Tuning a minibinder against the BTB domain of NS1A-binding protein

The starting design is a helical minibinder of 90 residues with no reliably modelled position on its target, the BTB domain of the mouse influenza virus NS1A-binding protein homolog.

Target sequence: CDVRLQVCGHEMLAHRAVLACCSPYLFEIFNSDSDPHGVSHVKLDDLNPEAVEVLLNYAYTAQLKADK

Starting binder sequence: SPAERAAILEDLRNNTIMTIDILKQVSDSKEAKKLIKKIEKIAKKETEDSFREAISYAEEILKIVAGSKSAVFVVEILRTALRGQIKELN

The two are predicted to dock like this:
Amino acid sequence: CDVRLQVCGHEMLAHRAVLACCSPYLFEIFNSDSDPHGVSHVKLDDLNPEAVEVLLNYAYTAQLKADK
Amino acid sequence: SPAERAAILEDLRNNTIMTIDILKQVSDSKEAKKLIKKIEKIAKKETEDSFREAISYAEEILKIVAGSKSAVFVVEILRTALRGQIKELN
């Protein structure tokens, strides 16, 4: 995983490639605060952790169904 | 496979509904909330034209909420779900 999402004291991990398939805007957002190891740190304190989990699941599910 | 398409459409429909609900919660702008309700209504028609109109409304919301990474994140997931529904109609 190359993205760390901070949501109200919780941390969730994601992949830029999955998010980029959803939108070029997501790619740019998650690319903007990369640390020296190439991991993006994104803070989403306006969302609760459950909401972010649901949205991430949809992004991954959409990628899996478009796959192969 | 028509059965596989129906299942994918059901998932995309559910994604759209849940994403709209989350966007309502994260958006403080009355202007944005008006557009969100328009998306909710028009997307129920489930036609290519209605989904494209919904995407246009989502693009307007992006201009309103551009200062919020959280809101932009939610709107972009919504646009992806709407585009996915168009793809599955074809």

None of these binders has been made or tested, so structures and binding effects alike are predictions. Each mutant changes the binder and is compared with the template, the best design so far.

1. What happens on changing leucine 62 to tyrosine in helix 3 and glutamate 76 to alanine in helix 4? Prediction: binding is about unchanged, and the starting design remains the template. Neither version settles convincingly on the target, so contacts offer no explanation.

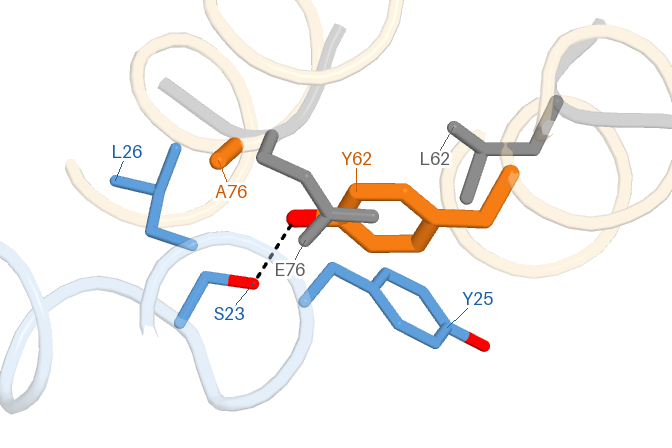
Leucine 62 to tyrosine and glutamate 76 to alanine, with old side chains gray, new ones orange, and target Ser23, Tyr25 and Leu26 blue. Each close-up shows one of several predicted models, with close polar atoms joined by dashes; the text goes by what most predictions agree on, which may be fewer bonds.

2. How about serine 70 to tyrosine, in helix 4? Prediction: the mutant ranks worse and is dropped. A small polar side chain becomes a bulky ring, but with no dependable placement the cause is unclear.

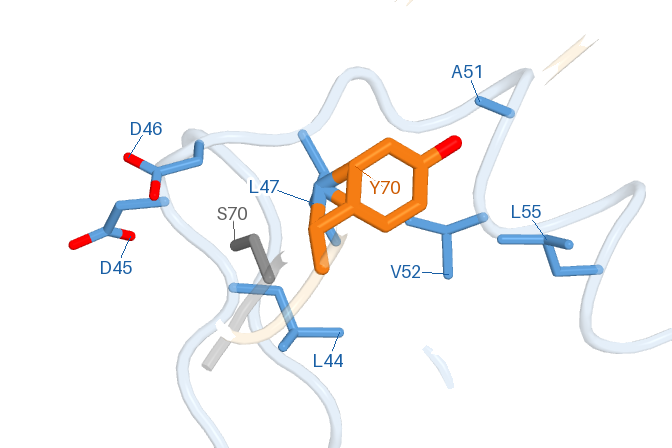
Serine 70 to tyrosine, with target Leu44, Asp46 and Leu47.

3. What comes of threonine 19 to leucine, in helix 1? Prediction: binding is greatly improved, and this mutant becomes the template. The binder now takes a defined position, with its Leu19 against target Tyr58. A larger, nonpolar side chain plausibly helps seat helix 1 on that ring.

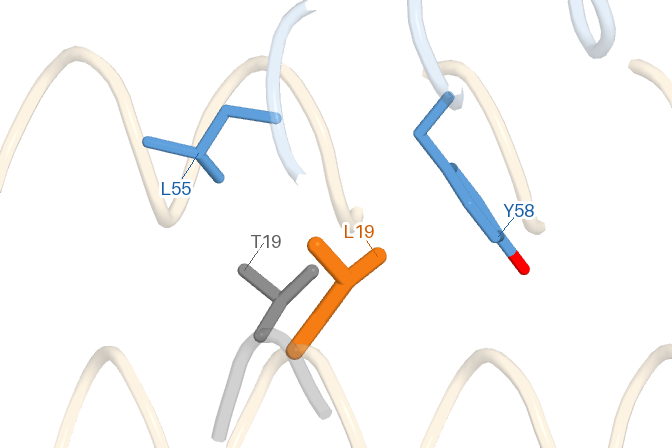
Threonine 19 to leucine, with target Leu55 and Tyr58.

4. What if asparagine 15 to isoleucine in helix 1 is paired with isoleucine 77 to alanine in helix 4? Prediction: the mutant scores far below the template and is discarded. Binder Asn15 hydrogen-bonds to target Tyr58, while binder Ile77 nestles among target Cys22, Leu55, Tyr58 and Ala59. With both replaced, the binder loses its defined position, and either change could be responsible.

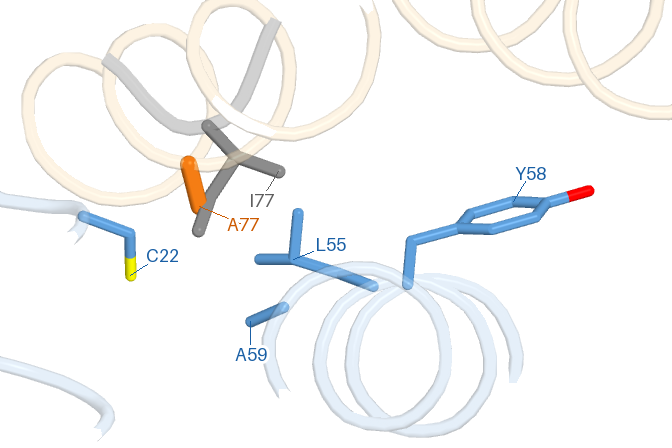
Isoleucine 77 to alanine, with target Cys22, Leu55, Tyr58 and Ala59.

5. How does leucine 19 to threonine fare alongside arginine 79 to isoleucine in helix 4? Prediction: the pair comes out behind, so the template stays. Binder position 19 trades its packing against target Tyr58 for a graze of target Leu55, and position 79 loses a faint contact with target Pro24. Helix 1 gains contacts with target Lys65 and Tyr58, but binder Val74 leaves target Leu55.

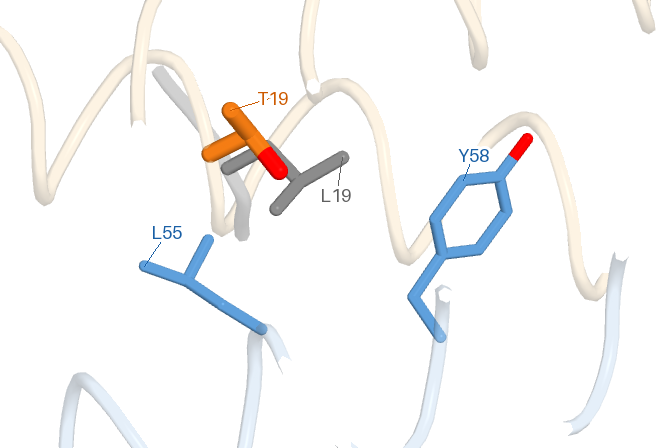
Leucine 19 to threonine, with target Leu55 and Tyr58.

6. What follows from isoleucine 22 to methionine in helix 1, plus glutamate 76 to threonine? Prediction: binding is essentially unchanged, and neither change is kept. Methionine covers target Ala51, Val54 and Leu55 as isoleucine does. Threonine gives up glutamate's hydrogen bonds to target Ser23 and the Tyr25 backbone, resting on target Leu26 instead. New contacts, including a salt bridge from binder Lys69 to target Asp33, may compensate.

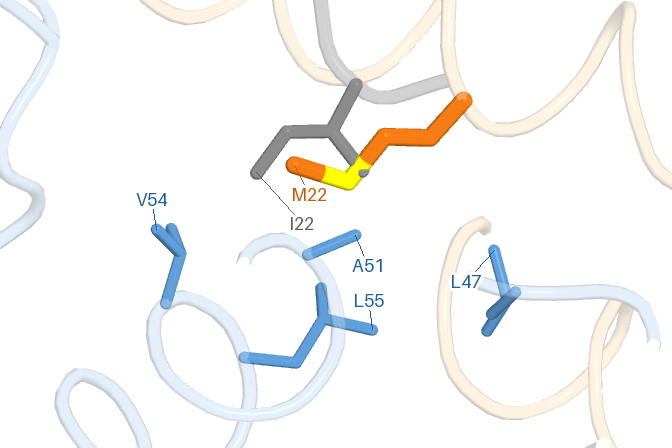
Isoleucine 22 to methionine, with target Ala51, Val54 and Leu55.

7. What about lysine 69 to glutamine and alanine 81 to leucine, both in helix 4? Prediction: this is a better predicted binder, and it becomes the template. Lysine lies against target Tyr25 and Leu44, whereas glutamine stays on Tyr25 and hydrogen-bonds to it and to the target's Lys43 backbone. Leucine offers target Tyr58 more nonpolar surface than alanine, and binder Met18 joins it there. Either change may supply the gain.

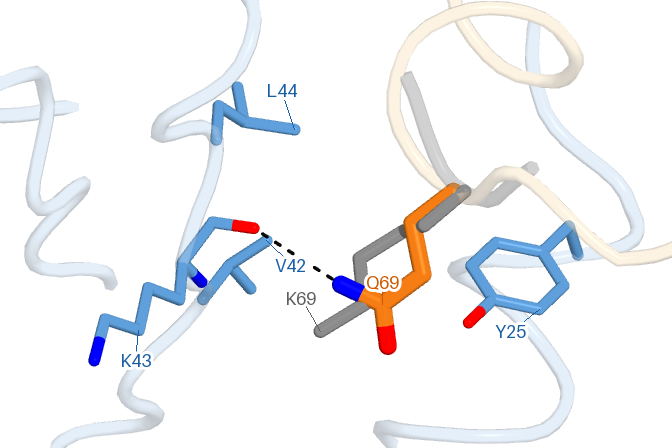
Lysine 69 to glutamine, with target Tyr25, Lys43 and Leu44.

8. What does aspartate 11 to glutamate do in helix 1? Prediction: the mutant ranks about level, and the template stands. Aspartate has no lasting contact, and the longer glutamate only brushes target Lys65, probably too lightly for their opposite charges to matter.

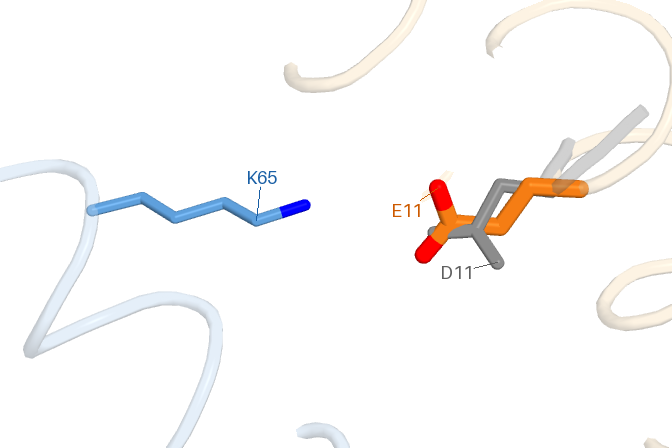
Aspartate 11 to glutamate, with target Lys65.

9. Where do glutamine 69 to proline and glutamate 76 to aspartate lead? Prediction: binding is sharply reduced, and the pair is dropped. Proline still touches target Tyr25 but cannot make glutamine's hydrogen bonds. Aspartate keeps the bonds to target Ser23 and the Tyr25 backbone, yet loses glutamate's packing against Tyr25. This mutant alone cannot separate the two losses.

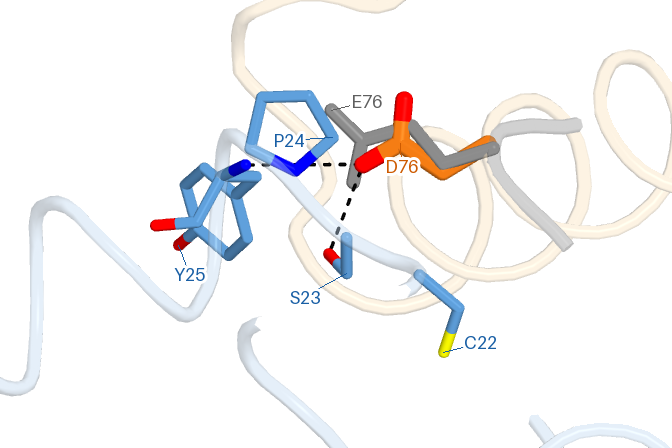
Glutamate 76 to aspartate, with target Ser23, Pro24 and Tyr25.

10. And glutamate 76 to aspartate by itself? Prediction: it ranks far worse and is not kept. The shorter acid holds target Ser23 but loses target Pro24 and the bond to the Tyr25 backbone, while binder Asn15 and Met18 part from target Tyr58. Removing one methylene is enough for a large penalty, perhaps because the binder shifts to keep the acid paired.

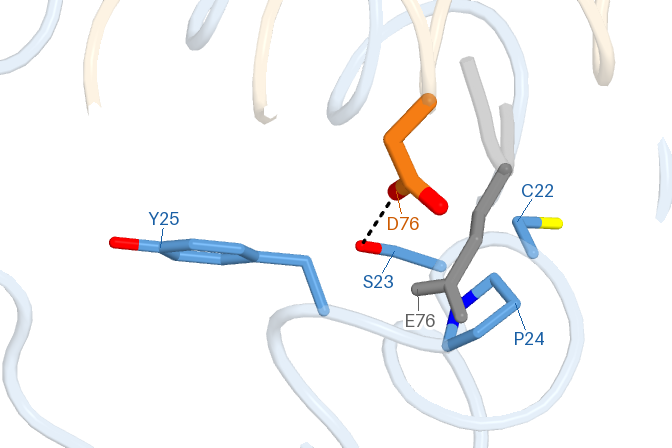
Glutamate 76 to aspartate, with target Cys22 through Tyr25.

11. What results from leucine 19 to threonine together with glutamine 69 to proline? Prediction: the mutant comes out ahead and is the new template. Threonine only skims target Leu55 and Tyr58, where leucine rests on the tyrosine. Proline stays against target Tyr25 without glutamine's hydrogen bonds, and binder Met18 leaves target Val54. These thinner contacts do not explain the gain. Proline might steady the start of helix 4, but neither change is isolated here.

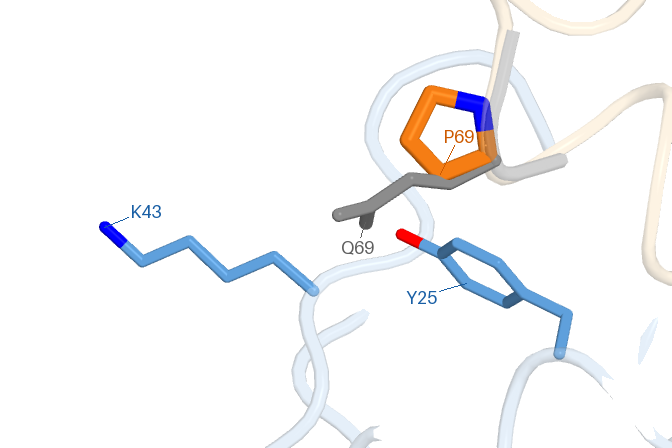
Glutamine 69 to proline, with target Tyr25 and Lys43.

12. How do glutamate 76 to tyrosine and leucine 81 to valine compare with the template? Prediction: they score far below it and are set aside. Tyrosine touches target Ser23 and Pro24 but makes none of glutamate's hydrogen bonds, while the smaller valine still reaches target Tyr58. Binder Thr80 also loses its bond to the backbone of target Cys22, suggesting that helix 4 is less well anchored.

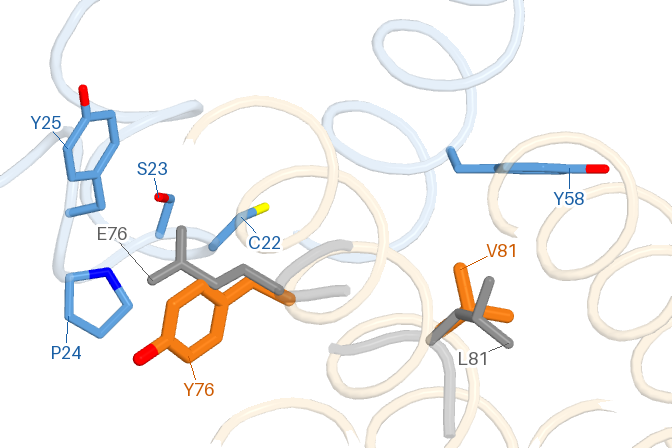
Glutamate 76 to tyrosine and leucine 81 to valine, with target Ser23, Pro24, Tyr25 and Tyr58.

13. What of glutamate 76 to serine with leucine 81 to alanine? Prediction: this is a much poorer predicted binder, and the template holds. Serine sits against target Cys22 and Ser23 without glutamate's hydrogen bonds. Alanine still meets target Tyr58, but binder Asn15 no longer bonds to that residue. Both side chains shrink, and a new salt bridge between binder Asp11 and target Lys65 apparently cannot make up for it.

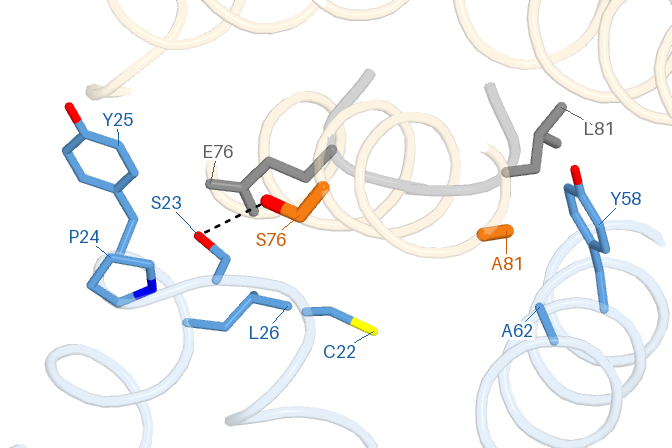
Glutamate 76 to serine and leucine 81 to alanine, with target Cys22, Ser23, Tyr25 and Tyr58.

14. What happens with isoleucine 22 to methionine and, in helix 4, phenylalanine 73 to alanine? Prediction: binding is greatly reduced, and the mutant is discarded. The template's Phe73 sits among target Leu19, Leu26, Leu44 and Leu55, whereas the mutant has no reliable placement. Emptying that hydrophobic pocket is a likely cause, since methionine is tolerated in mutant 6, though the alanine is not tried alone.

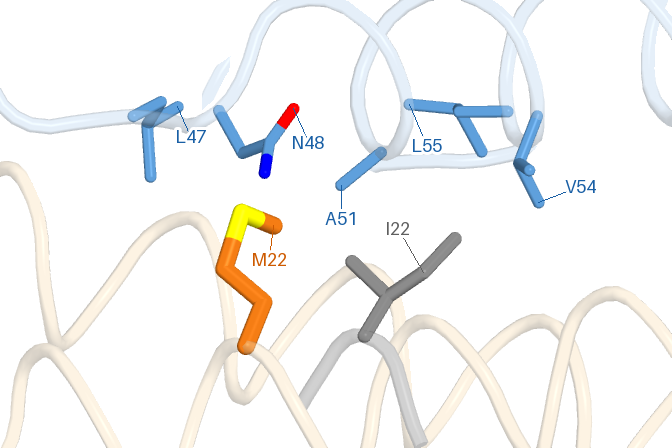
Isoleucine 22 to methionine, with target Leu47, Ala51, Val54 and Leu55.

15. How does glutamate 76 to aspartate behave on the present template? Prediction: it ranks worse, so glutamate stays. Aspartate retains the hydrogen bonds to target Ser23 and the Tyr25 backbone but stops packing against Tyr25. Binder Asn15 again loses its bond to target Tyr58, and binder Val74 leaves target Leu55. Side-chain reach seems to matter even when charge is preserved.

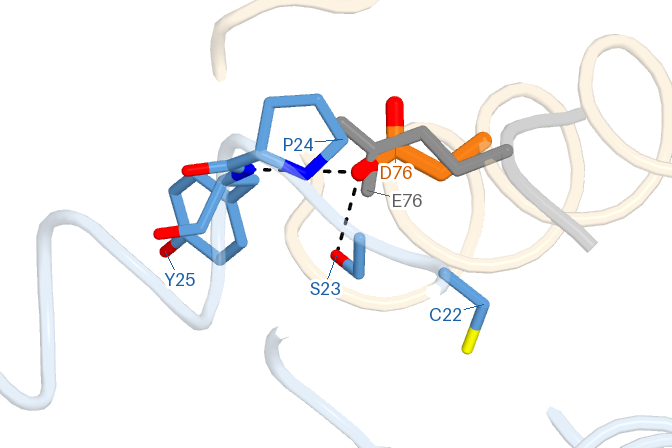
Glutamate 76 to aspartate, beside target Ser23, Pro24 and Tyr25.

16. What is the effect of isoleucine 22 to phenylalanine with glutamate 88 to leucine in helix 4? Prediction: the mutant falls far behind and is dropped. In the template, Ile22 fits against target Ala51, Val54 and Leu55, and binder Glu88 forms a salt bridge with target Lys65. The mutant's position becomes uncertain, which could reflect crowding by the ring, the missing charge pair, or both.

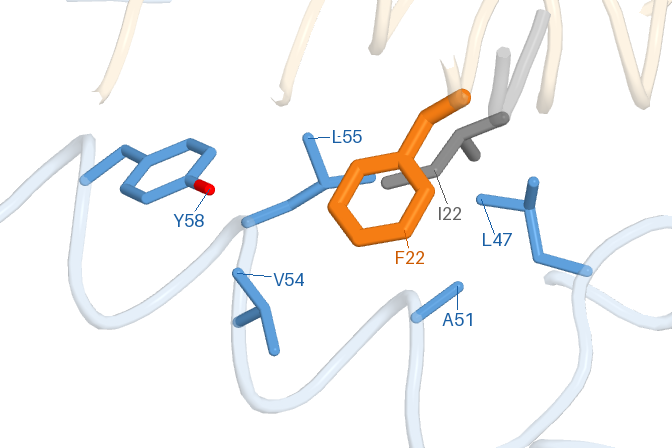
Isoleucine 22 to phenylalanine, with target Ala51, Val54 and Leu55.

17. What does serine 70 to asparagine bring? Prediction: binding is about unchanged, and the template keeps serine. Serine touches target Leu47, while asparagine also reaches target Leu44 and Asp46 and hydrogen-bonds to the backbone of target Asp45 and Asp46. The added bonds may merely repay the cost of stripping water from this loop.

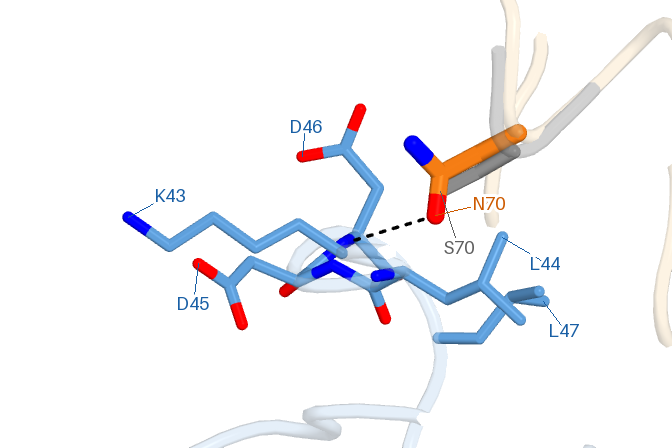
Serine 70 to asparagine, with target Lys43 through Leu47.

18. What if serine 70 to asparagine is joined by valine 26 to leucine in helix 1? Prediction: the mutant ranks far worse and is not kept. Valine rests on target Asp46 and Leu47, but leucine finds no stable contact. The binder shifts, its Asn70 bonds to the backbone of target Asn48, and its Phe73 leaves target Leu44. Since asparagine alone is neutral, leucine is implicated, possibly through its extra bulk.

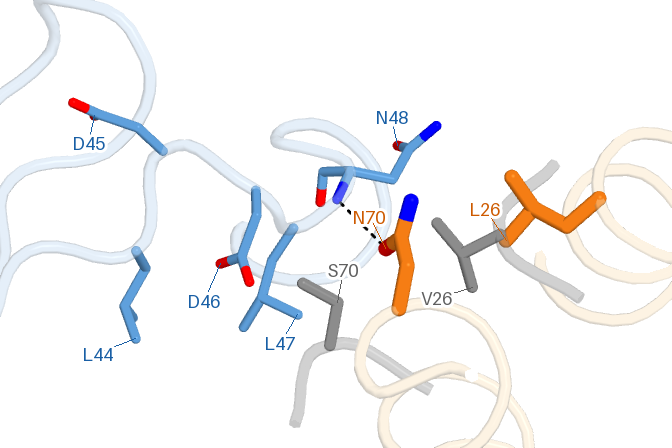
Serine 70 to asparagine and valine 26 to leucine, with target Leu44 through Asn48.

19. How do asparagine 15 to isoleucine and isoleucine 77 to alanine fare on this template? Prediction: they score far below it, and the template stays. Binder Ile15 touches target Tyr58 but lacks asparagine's hydrogen bond. Alanine loses target Leu55 and Tyr58 and scarcely reaches target Cys22, and the salt bridge to target Lys65 disappears. Polar and nonpolar losses coincide, so their shares are unknown.

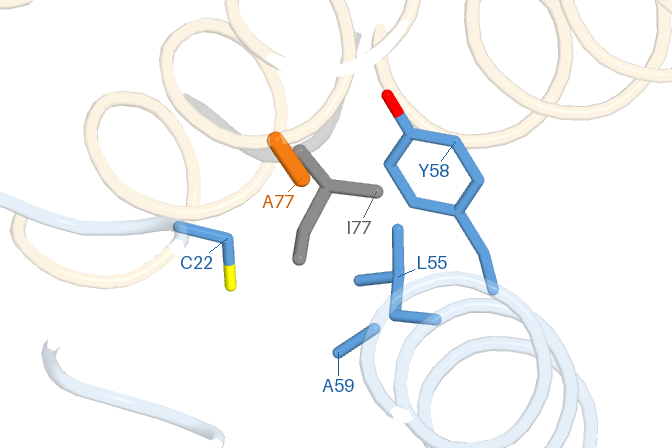
Isoleucine 77 to alanine, beside target Cys22, Leu55 and Tyr58.

The best design overall is mutant 11, a far better predicted binder than the start. It carries lysine 69 to proline and alanine 81 to leucine, with position 19 back at threonine.

Final binder sequence: SPAERAAILEDLRNNTIMTIDILKQVSDSKEAKKLIKKIEKIAKKETEDSFREAISYAEEILKIVAGSPSAVFVVEILRTLLRGQIKELN

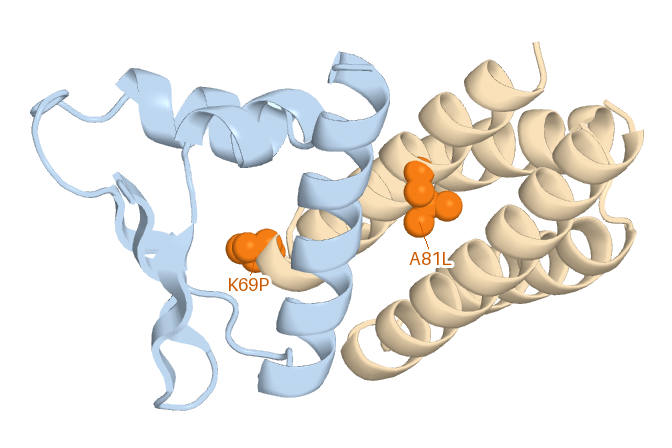
The final complex, with the target pale blue, the binder pale orange, and side chains that differ from the start as orange spheres.

The predictions favor a binder that lays helices 1 and 4 across the target's hydrophobic surface. At the center, the binder's aromatic Phe73 fills a pocket of target leucines, and its aliphatic Ile22, Val74 and Ile77 surround target Leu55. Binder Met18 and Leu81 cover target Tyr58, binder Pro69 and Val72 rest on target Tyr25, and the binder's compact Val26 meets target Asp46 and Leu47.

Around that center, the favored design has polar anchors. Binder Glu76 bonds to target Ser23 and the Tyr25 backbone, binder Asn15 to target Tyr58, and binder Thr80 to the backbone of target Cys22, while binder Glu88 pairs with target Lys65. Only Glu76 among these is changed alone, and it consistently ranks above aspartate, although threonine is tolerated there in one earlier pairing.

The predictions disfavor aspartate at binder position 76 and extra bulk at 26. On the evidence of paired changes, they also caution against alanine at 73 or 77, a ring at 22, and nonpolar replacements at 15 or 88. Leucine at 19 helps the starting design greatly yet is later dispensable, and added hydrogen bonds at 70 bring no predicted gain, so each change is best judged on the template that carries it.